Engineer: The target is a DUF4168 domain-containing protein from Ignavibacteriota, possibly just one domain of it, and the design is a 73-residue minibinder.

Target sequence: MKIRTVAMLLSISMFAAAFTVTGYGSSADDAMAVMKEYVETLESIKTVDDANAMKGKLQELGKKLSEMNGTEAEAQKLAEDPEFSELTQKMMNEVGRLMKDSEIGPIVTEAMQSISN

Starting binder: PSEKEKEEKLKKDEKLLELFLKHLEEFMKEEGFSDEEVEIAIKYLRELAEKNPTVNYTLAVLGERFEKKKKKQ

Where does the binder sit?

Analyst: Its three helices cover a mostly helical site. The first two meet the target's hydrophobic Met8, Leu9 and Ile12, while the third lies against its Ala16, Ala79 and Phe84. The target's Arg4, Glu80 and Lys100 add charge to the site. All structures and binding effects here are computed estimates, untested by experiment.

Engineer: The first round mutates the binder with Phe20→Leu and Ser34→Ala. Should I worry that they might wreck binding?

Analyst: Yes, binding is predicted to worsen sharply. Phe20, in helix 1, rests against the target's Ile12, and the smaller leucine loses that contact. Binder Leu48 and Arg65 also lose touch with the target's Ser13 and Pro82, respectively. Loop position 34 only grazes target Arg4 either way, so removing the ring is the likelier cause.

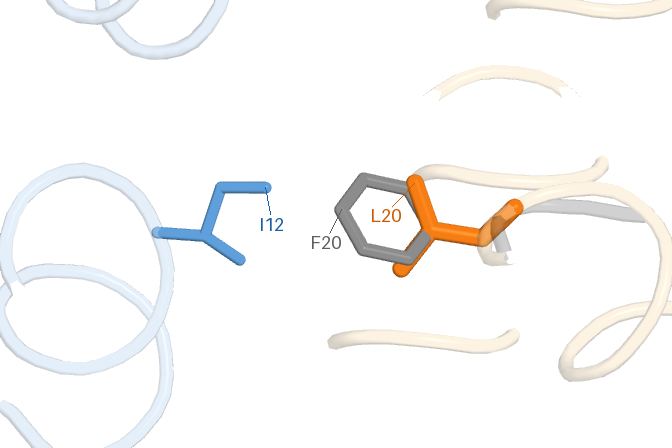
Phe20→Leu beside target Ile12, with the old side chain gray, the new one orange and target residues blue. Here and below, any dashes link polar atoms that lie close in one sampled model; a bond that most other predictions lack is treated as absent in the text.

Engineer: Phe27→Trp with Phe66→Thr: keep or toss, binding-wise?

Analyst: Toss; predicted binding is far worse. Phe27 in helix 1 fits against the target's Met8, Met92 and Asn93, and Phe66 in helix 3 against its Ser85 and Gln89. Tryptophan may be too bulky or threonine too small, but the variant cannot be placed reliably, so its contacts are unknown.

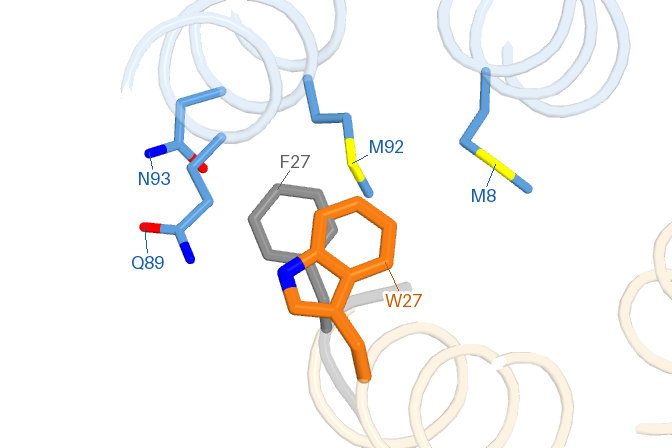
Phe27→Trp with target Met8, Gln89, Met92 and Asn93.

Engineer: Does the variant with Tyr44→Phe and Arg46→Lys lose affinity?

Analyst: No, predicted affinity is about the same, and the starting sequence remains the working design. Both mutations are in helix 2. Phenylalanine meets the target's Leu9 as tyrosine does, suggesting that the hydroxyl is dispensable. Neither residue at position 46 engages the target consistently.

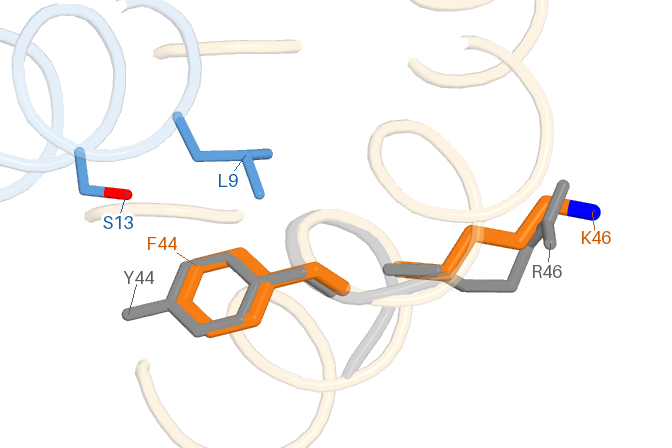
Tyr44→Phe and Arg46→Lys, shown with target Leu9 and Ser13.

Engineer: Do Phe66→Thr and Lys69→Tyr strengthen the binder's hold?

Analyst: No, modelled binding gets much weaker, with no dependable bound arrangement. Lys69, in helix 3, only brushes the target's Ser85 and Glu86 beforehand. Both variants carrying Thr66 fare badly, which points to the loss of the ring against target Ser85 and Gln89, though neither isolates it.

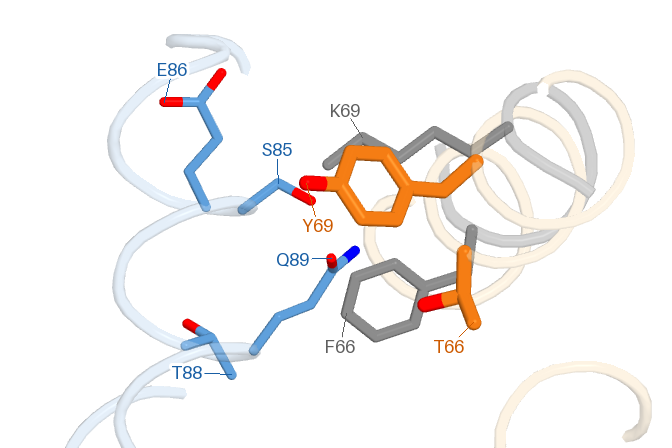
Phe66→Thr and Lys69→Tyr with target Ser85, Glu86, Thr88 and Gln89.

Engineer: I'm worried Tyr44→Ile and Tyr57→Asp might ruin binding. Should I be?

Analyst: Yes, a large loss is predicted. Tyr57, in helix 3, lies against the target's Gln76, Ala79 and Glu80 and hydrogen-bonds to that glutamate. Aspartate would offer less surface and bring like charges together, while isoleucine at 44 may fit target Leu9 less well than a ring. The new complex is too uncertain to confirm either idea.

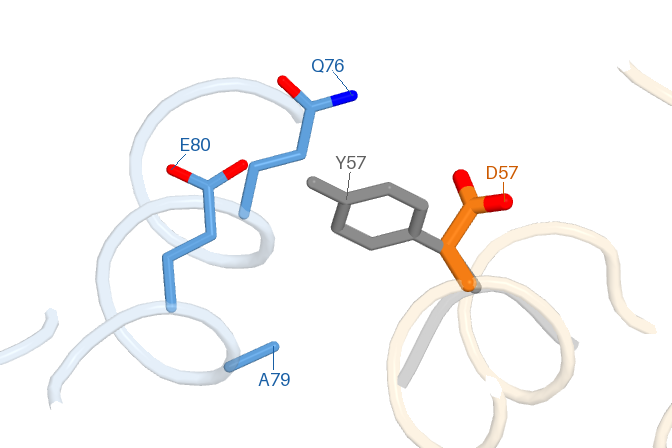
Tyr57→Asp, laid onto the earlier design's pose, with target Gln76, Ala79 and Glu80.

Engineer: Keep or toss Glu37→Leu with Leu45→Asn?

Analyst: Toss; computed binding falls steeply. In helix 2, Glu37 forms a salt bridge with the target's Arg4 and a hydrogen bond to its Thr5, and a leucine side chain can make neither. Asparagine at 45 would put a polar group against the target's oily Leu9 and Ile12. Either could hurt, and there is no trustworthy pose to inspect.

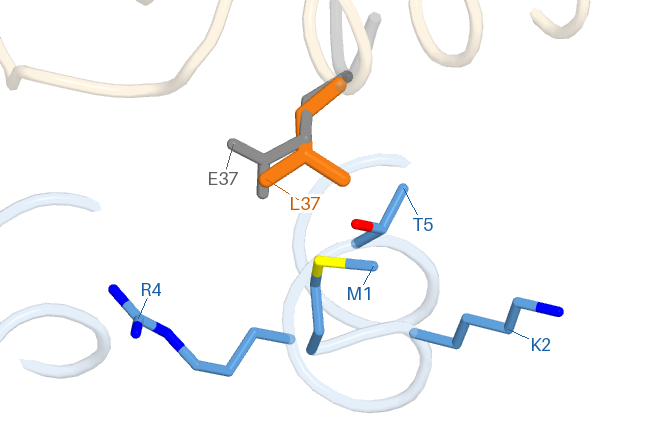
Glu37→Leu with target Met1, Lys2, Arg4 and Thr5.

Engineer: Does the Glu50→Ser and Asn56→Leu variant lose affinity for the target?

Analyst: No, it gains predicted affinity and becomes the working design. Position 50 in helix 2 and position 56 in helix 3 make no lasting target contact before or after, so contacts don't explain the gain. Leucine favors helices more than asparagine does and might steady the binder's fold.

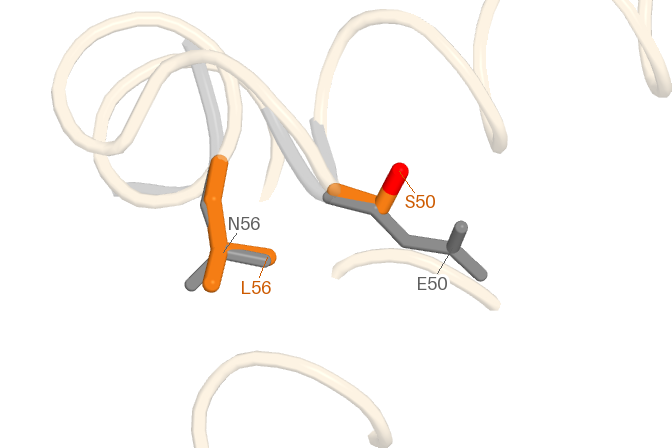
Glu50→Ser and Asn56→Leu, with no target residue close enough to draw.

Engineer: Do Val61→Lys and Glu67→Asp tighten its grip?

Analyst: No, modelled binding stays roughly level, so the pair is not adopted. In helix 3, lysine touches the target's Ala79 and Glu80 just as valine does, and position 67 has no steady partner on the target in either form. Binder Glu37 loses its packing against target Thr5.

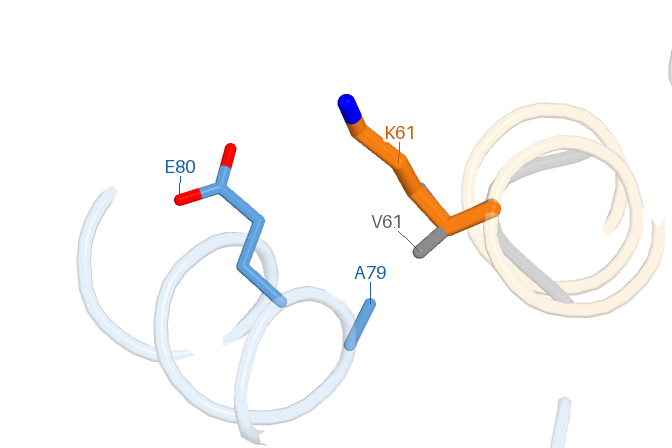
Val61→Lys beside target Ala79 and Glu80.

Engineer: Should I be concerned about Thr58→Ile with Val61→His?

Analyst: Yes, binding is predicted to worsen. Both helix 3 positions keep their target neighbors: Ala16, Ala79 and Phe84 for 58, and Ala79 and Glu80 for 61. However, binder Tyr57 stops packing against target Glu80, so the larger side chains may be nudging it out of place.

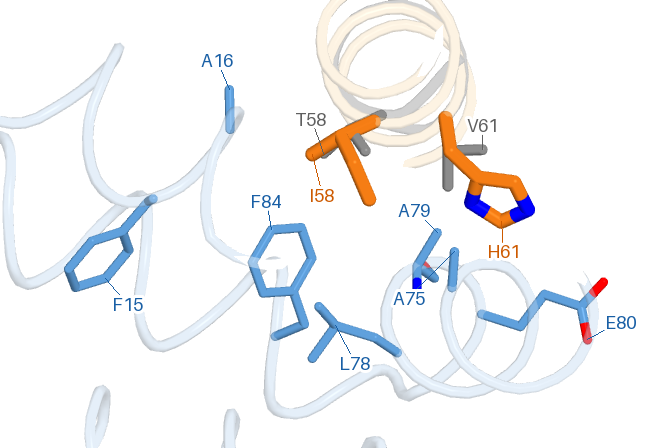
Thr58→Ile and Val61→His among target residues including Ala16, Ala79, Glu80 and Phe84.

Engineer: Ala60→Gly with Val61→Lys: keep or toss?

Analyst: Keep; predicted binding improves, and both join the working design. Position 60, in helix 3, has no regular target contact either way. Lys61 retains valine's contact with target Ala79 but not with Glu80, so the contacts offer no clear reason. Lys61 brings no gain when paired with Asp67, which hints at a role for glycine without isolating it.

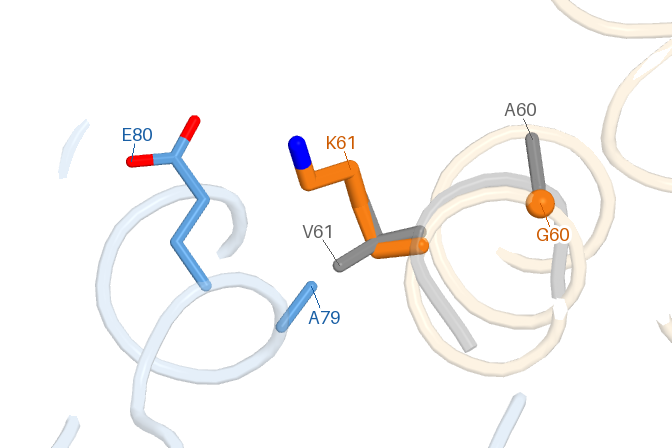
Val61→Lys and Ala60→Gly with target Ala79 and Glu80.

Engineer: Does a variant carrying Glu37→Arg and Leu62→Ile lose affinity?

Analyst: Yes, a great deal by prediction, and its placement is uncertain. Arginine would face the target's Arg4, turning a salt bridge into likely repulsion. Leu62, in helix 3, nestles against the target's Phe84, Ser85 and Thr88, where isoleucine's branching nearer the backbone could also fit poorly.

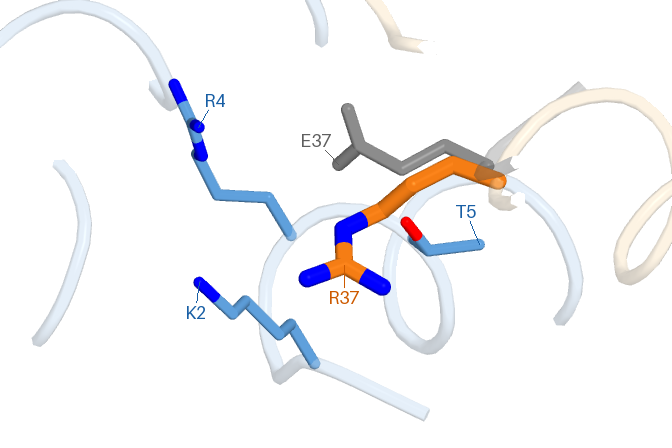
Glu37→Arg with target Lys2, Arg4 and Thr5.

Engineer: Do Glu37→Gln and Tyr44→Trp strengthen binding?

Analyst: No, it is expected to get far weaker, and no convincing complex emerges. Glutamine has roughly glutamate's shape but lacks the charge that pairs with target Arg4, while tryptophan may crowd target Leu9. Every replacement of Glu37 so far accompanies a large loss, suggesting that its charge matters, although each comes with a second mutation.

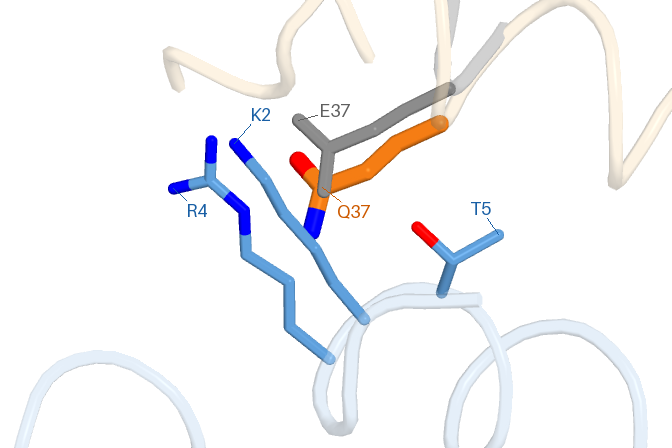
Glu37→Gln, overlaid on the earlier design's pose, with target Lys2, Arg4 and Thr5.

Engineer: I'm worried Tyr57→Arg and Arg65→Tyr might damage binding. Should I be?

Analyst: Yes, computed binding declines. Arg57 merely skims the target's Glu72, Ala75 and Gln76, giving up tyrosine's hydrogen bond to target Glu80. Further along helix 3, Tyr65 still meets target Ser85 but loses arginine's contact with its Pro82 and hydrogen bond to its Glu80 backbone. Binder Lys61 gains a salt bridge to that glutamate, and binder Lys69 a hydrogen bond to target Gln89, apparently without making up the difference.

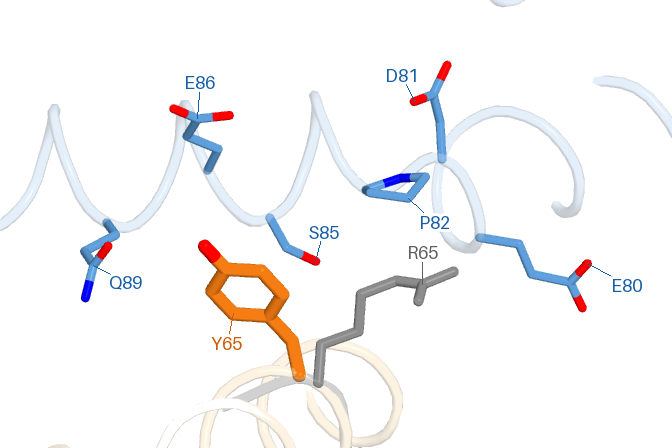
Arg65→Tyr with target residues including Glu80, Pro82 and Ser85.

Engineer: Lys6→Glu with Lys72→Ala: keep or toss this round?

Analyst: Keep; modelled binding improves, so the working design takes both. They lie near the binder's ends, in helices 1 and 3, without persistent target contacts before or after. The interface doesn't explain the result, though a more negative overall charge or steadier helices might contribute.

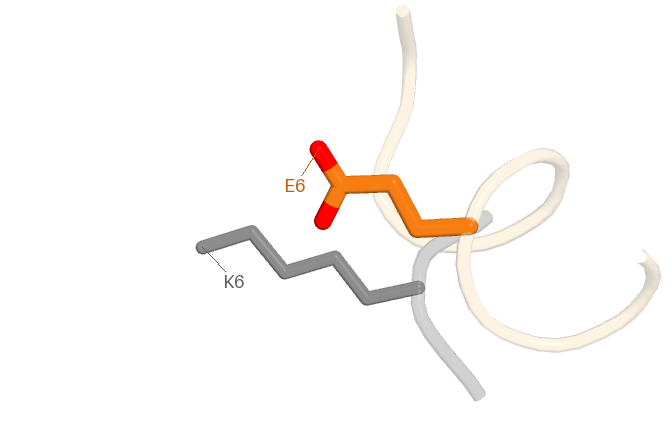
Lys6→Glu, with no target residue near enough to show.

Engineer: Does the Phe20→Tyr and Leu45→Asn variant lose affinity?

Analyst: Yes, predicted affinity drops sharply. Tyr20 keeps the contact with target Ile12, but Asn45 hardly reaches the target's Leu9 and Ile12, which leucine packs against. Both rounds containing Asn45 go badly, so lost hydrophobic packing is the likely explanation.

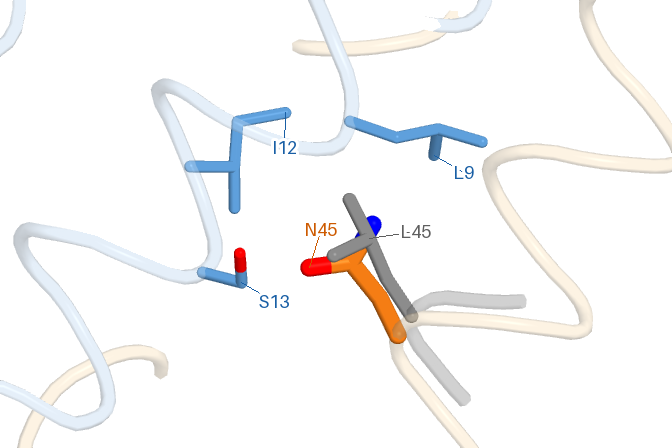
Leu45→Asn with target Leu9, Ile12 and Ser13.

Engineer: Does Phe20→Tyr strengthen the hold when paired with Leu62→Val?

Analyst: No, binding is predicted to weaken. Tyr20 touches target Met92 as well as Ile12, and Val62 keeps leucine's target neighbors, Phe84, Ser85 and Thr88. No lost partner accounts for it. The shorter valine may pack less snugly, or tyrosine's hydroxyl may be costly among nonpolar residues.

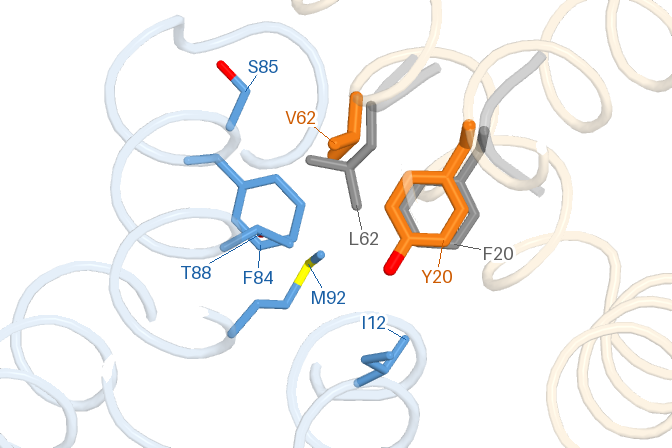
Leu62→Val and Phe20→Tyr with target Ile12, Phe84, Ser85, Thr88 and Met92.

Engineer: Should I fear for binding with Thr58→Ile and Gly60→Ala?

Analyst: Yes, it is predicted to be much worse. Ile58 keeps the target's Ala16 and Phe84 but loses its Ala79, while binder Asn52 picks up target Thr20. Binder Tyr57 loses its packing against target Glu80 in both Ile58 variants, suggesting that isoleucine disturbs this patch. Restoring Ala60 may add to the loss, though it has no stable target contact.

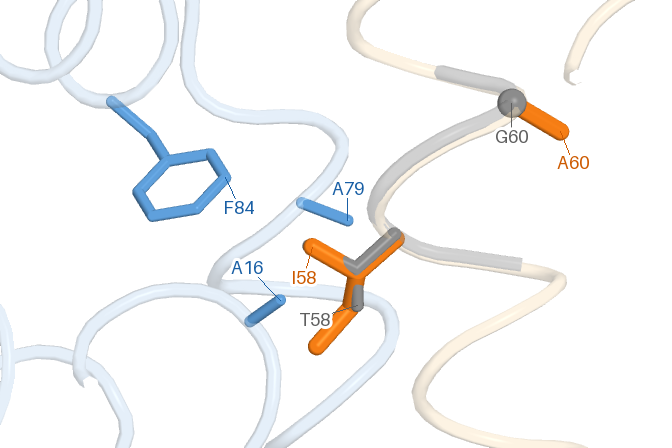
Thr58→Ile and Gly60→Ala with target Ala16, Ala79 and Phe84.

Engineer: Which design comes out best overall?

Analyst: The one carrying Lys6→Glu, Glu50→Ser, Asn56→Leu, Ala60→Gly, Val61→Lys and Lys72→Ala. It is predicted to bind far better than the start, with a confidently modelled interface.

Final binder: PSEKEEEEKLKKDEKLLELFLKHLEEFMKEEGFSDEEVEIAIKYLRELASKNPTVLYTLGKLGERFEKKKKAQ

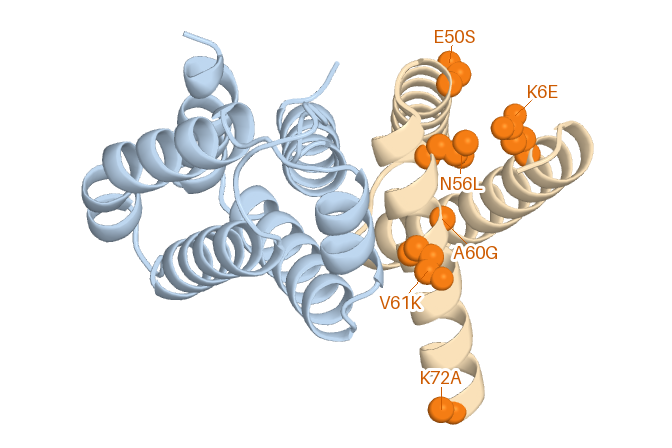
The final complex, with the target pale blue, the binder pale orange and side chains that differ from the start as orange spheres.

Engineer: So what does this target want from a binder?

Analyst: The mutations come in pairs, so individual roles are inferred. The predictions favor hydrophobic cover for the target's Met8, Leu9 and Ile12, supplied by binder Phe20, Phe27, Leu45 and either tyrosine or phenylalanine at 44. They also favor a negative charge at binder position 37, facing target Arg4.

On helix 3, they favor Tyr57 and Arg65 hydrogen-bonding to target Glu80, a compact threonine at 58, and Leu62 and Phe66 packed around target Ser85. They argue against a polar residue at 45, removing or reversing the charge at 37, and resizing closely fitted side chains. Of the retained mutations, only Lys61 steadily touches the target, so the predictions favor preserving these contacts and seeking gains around them.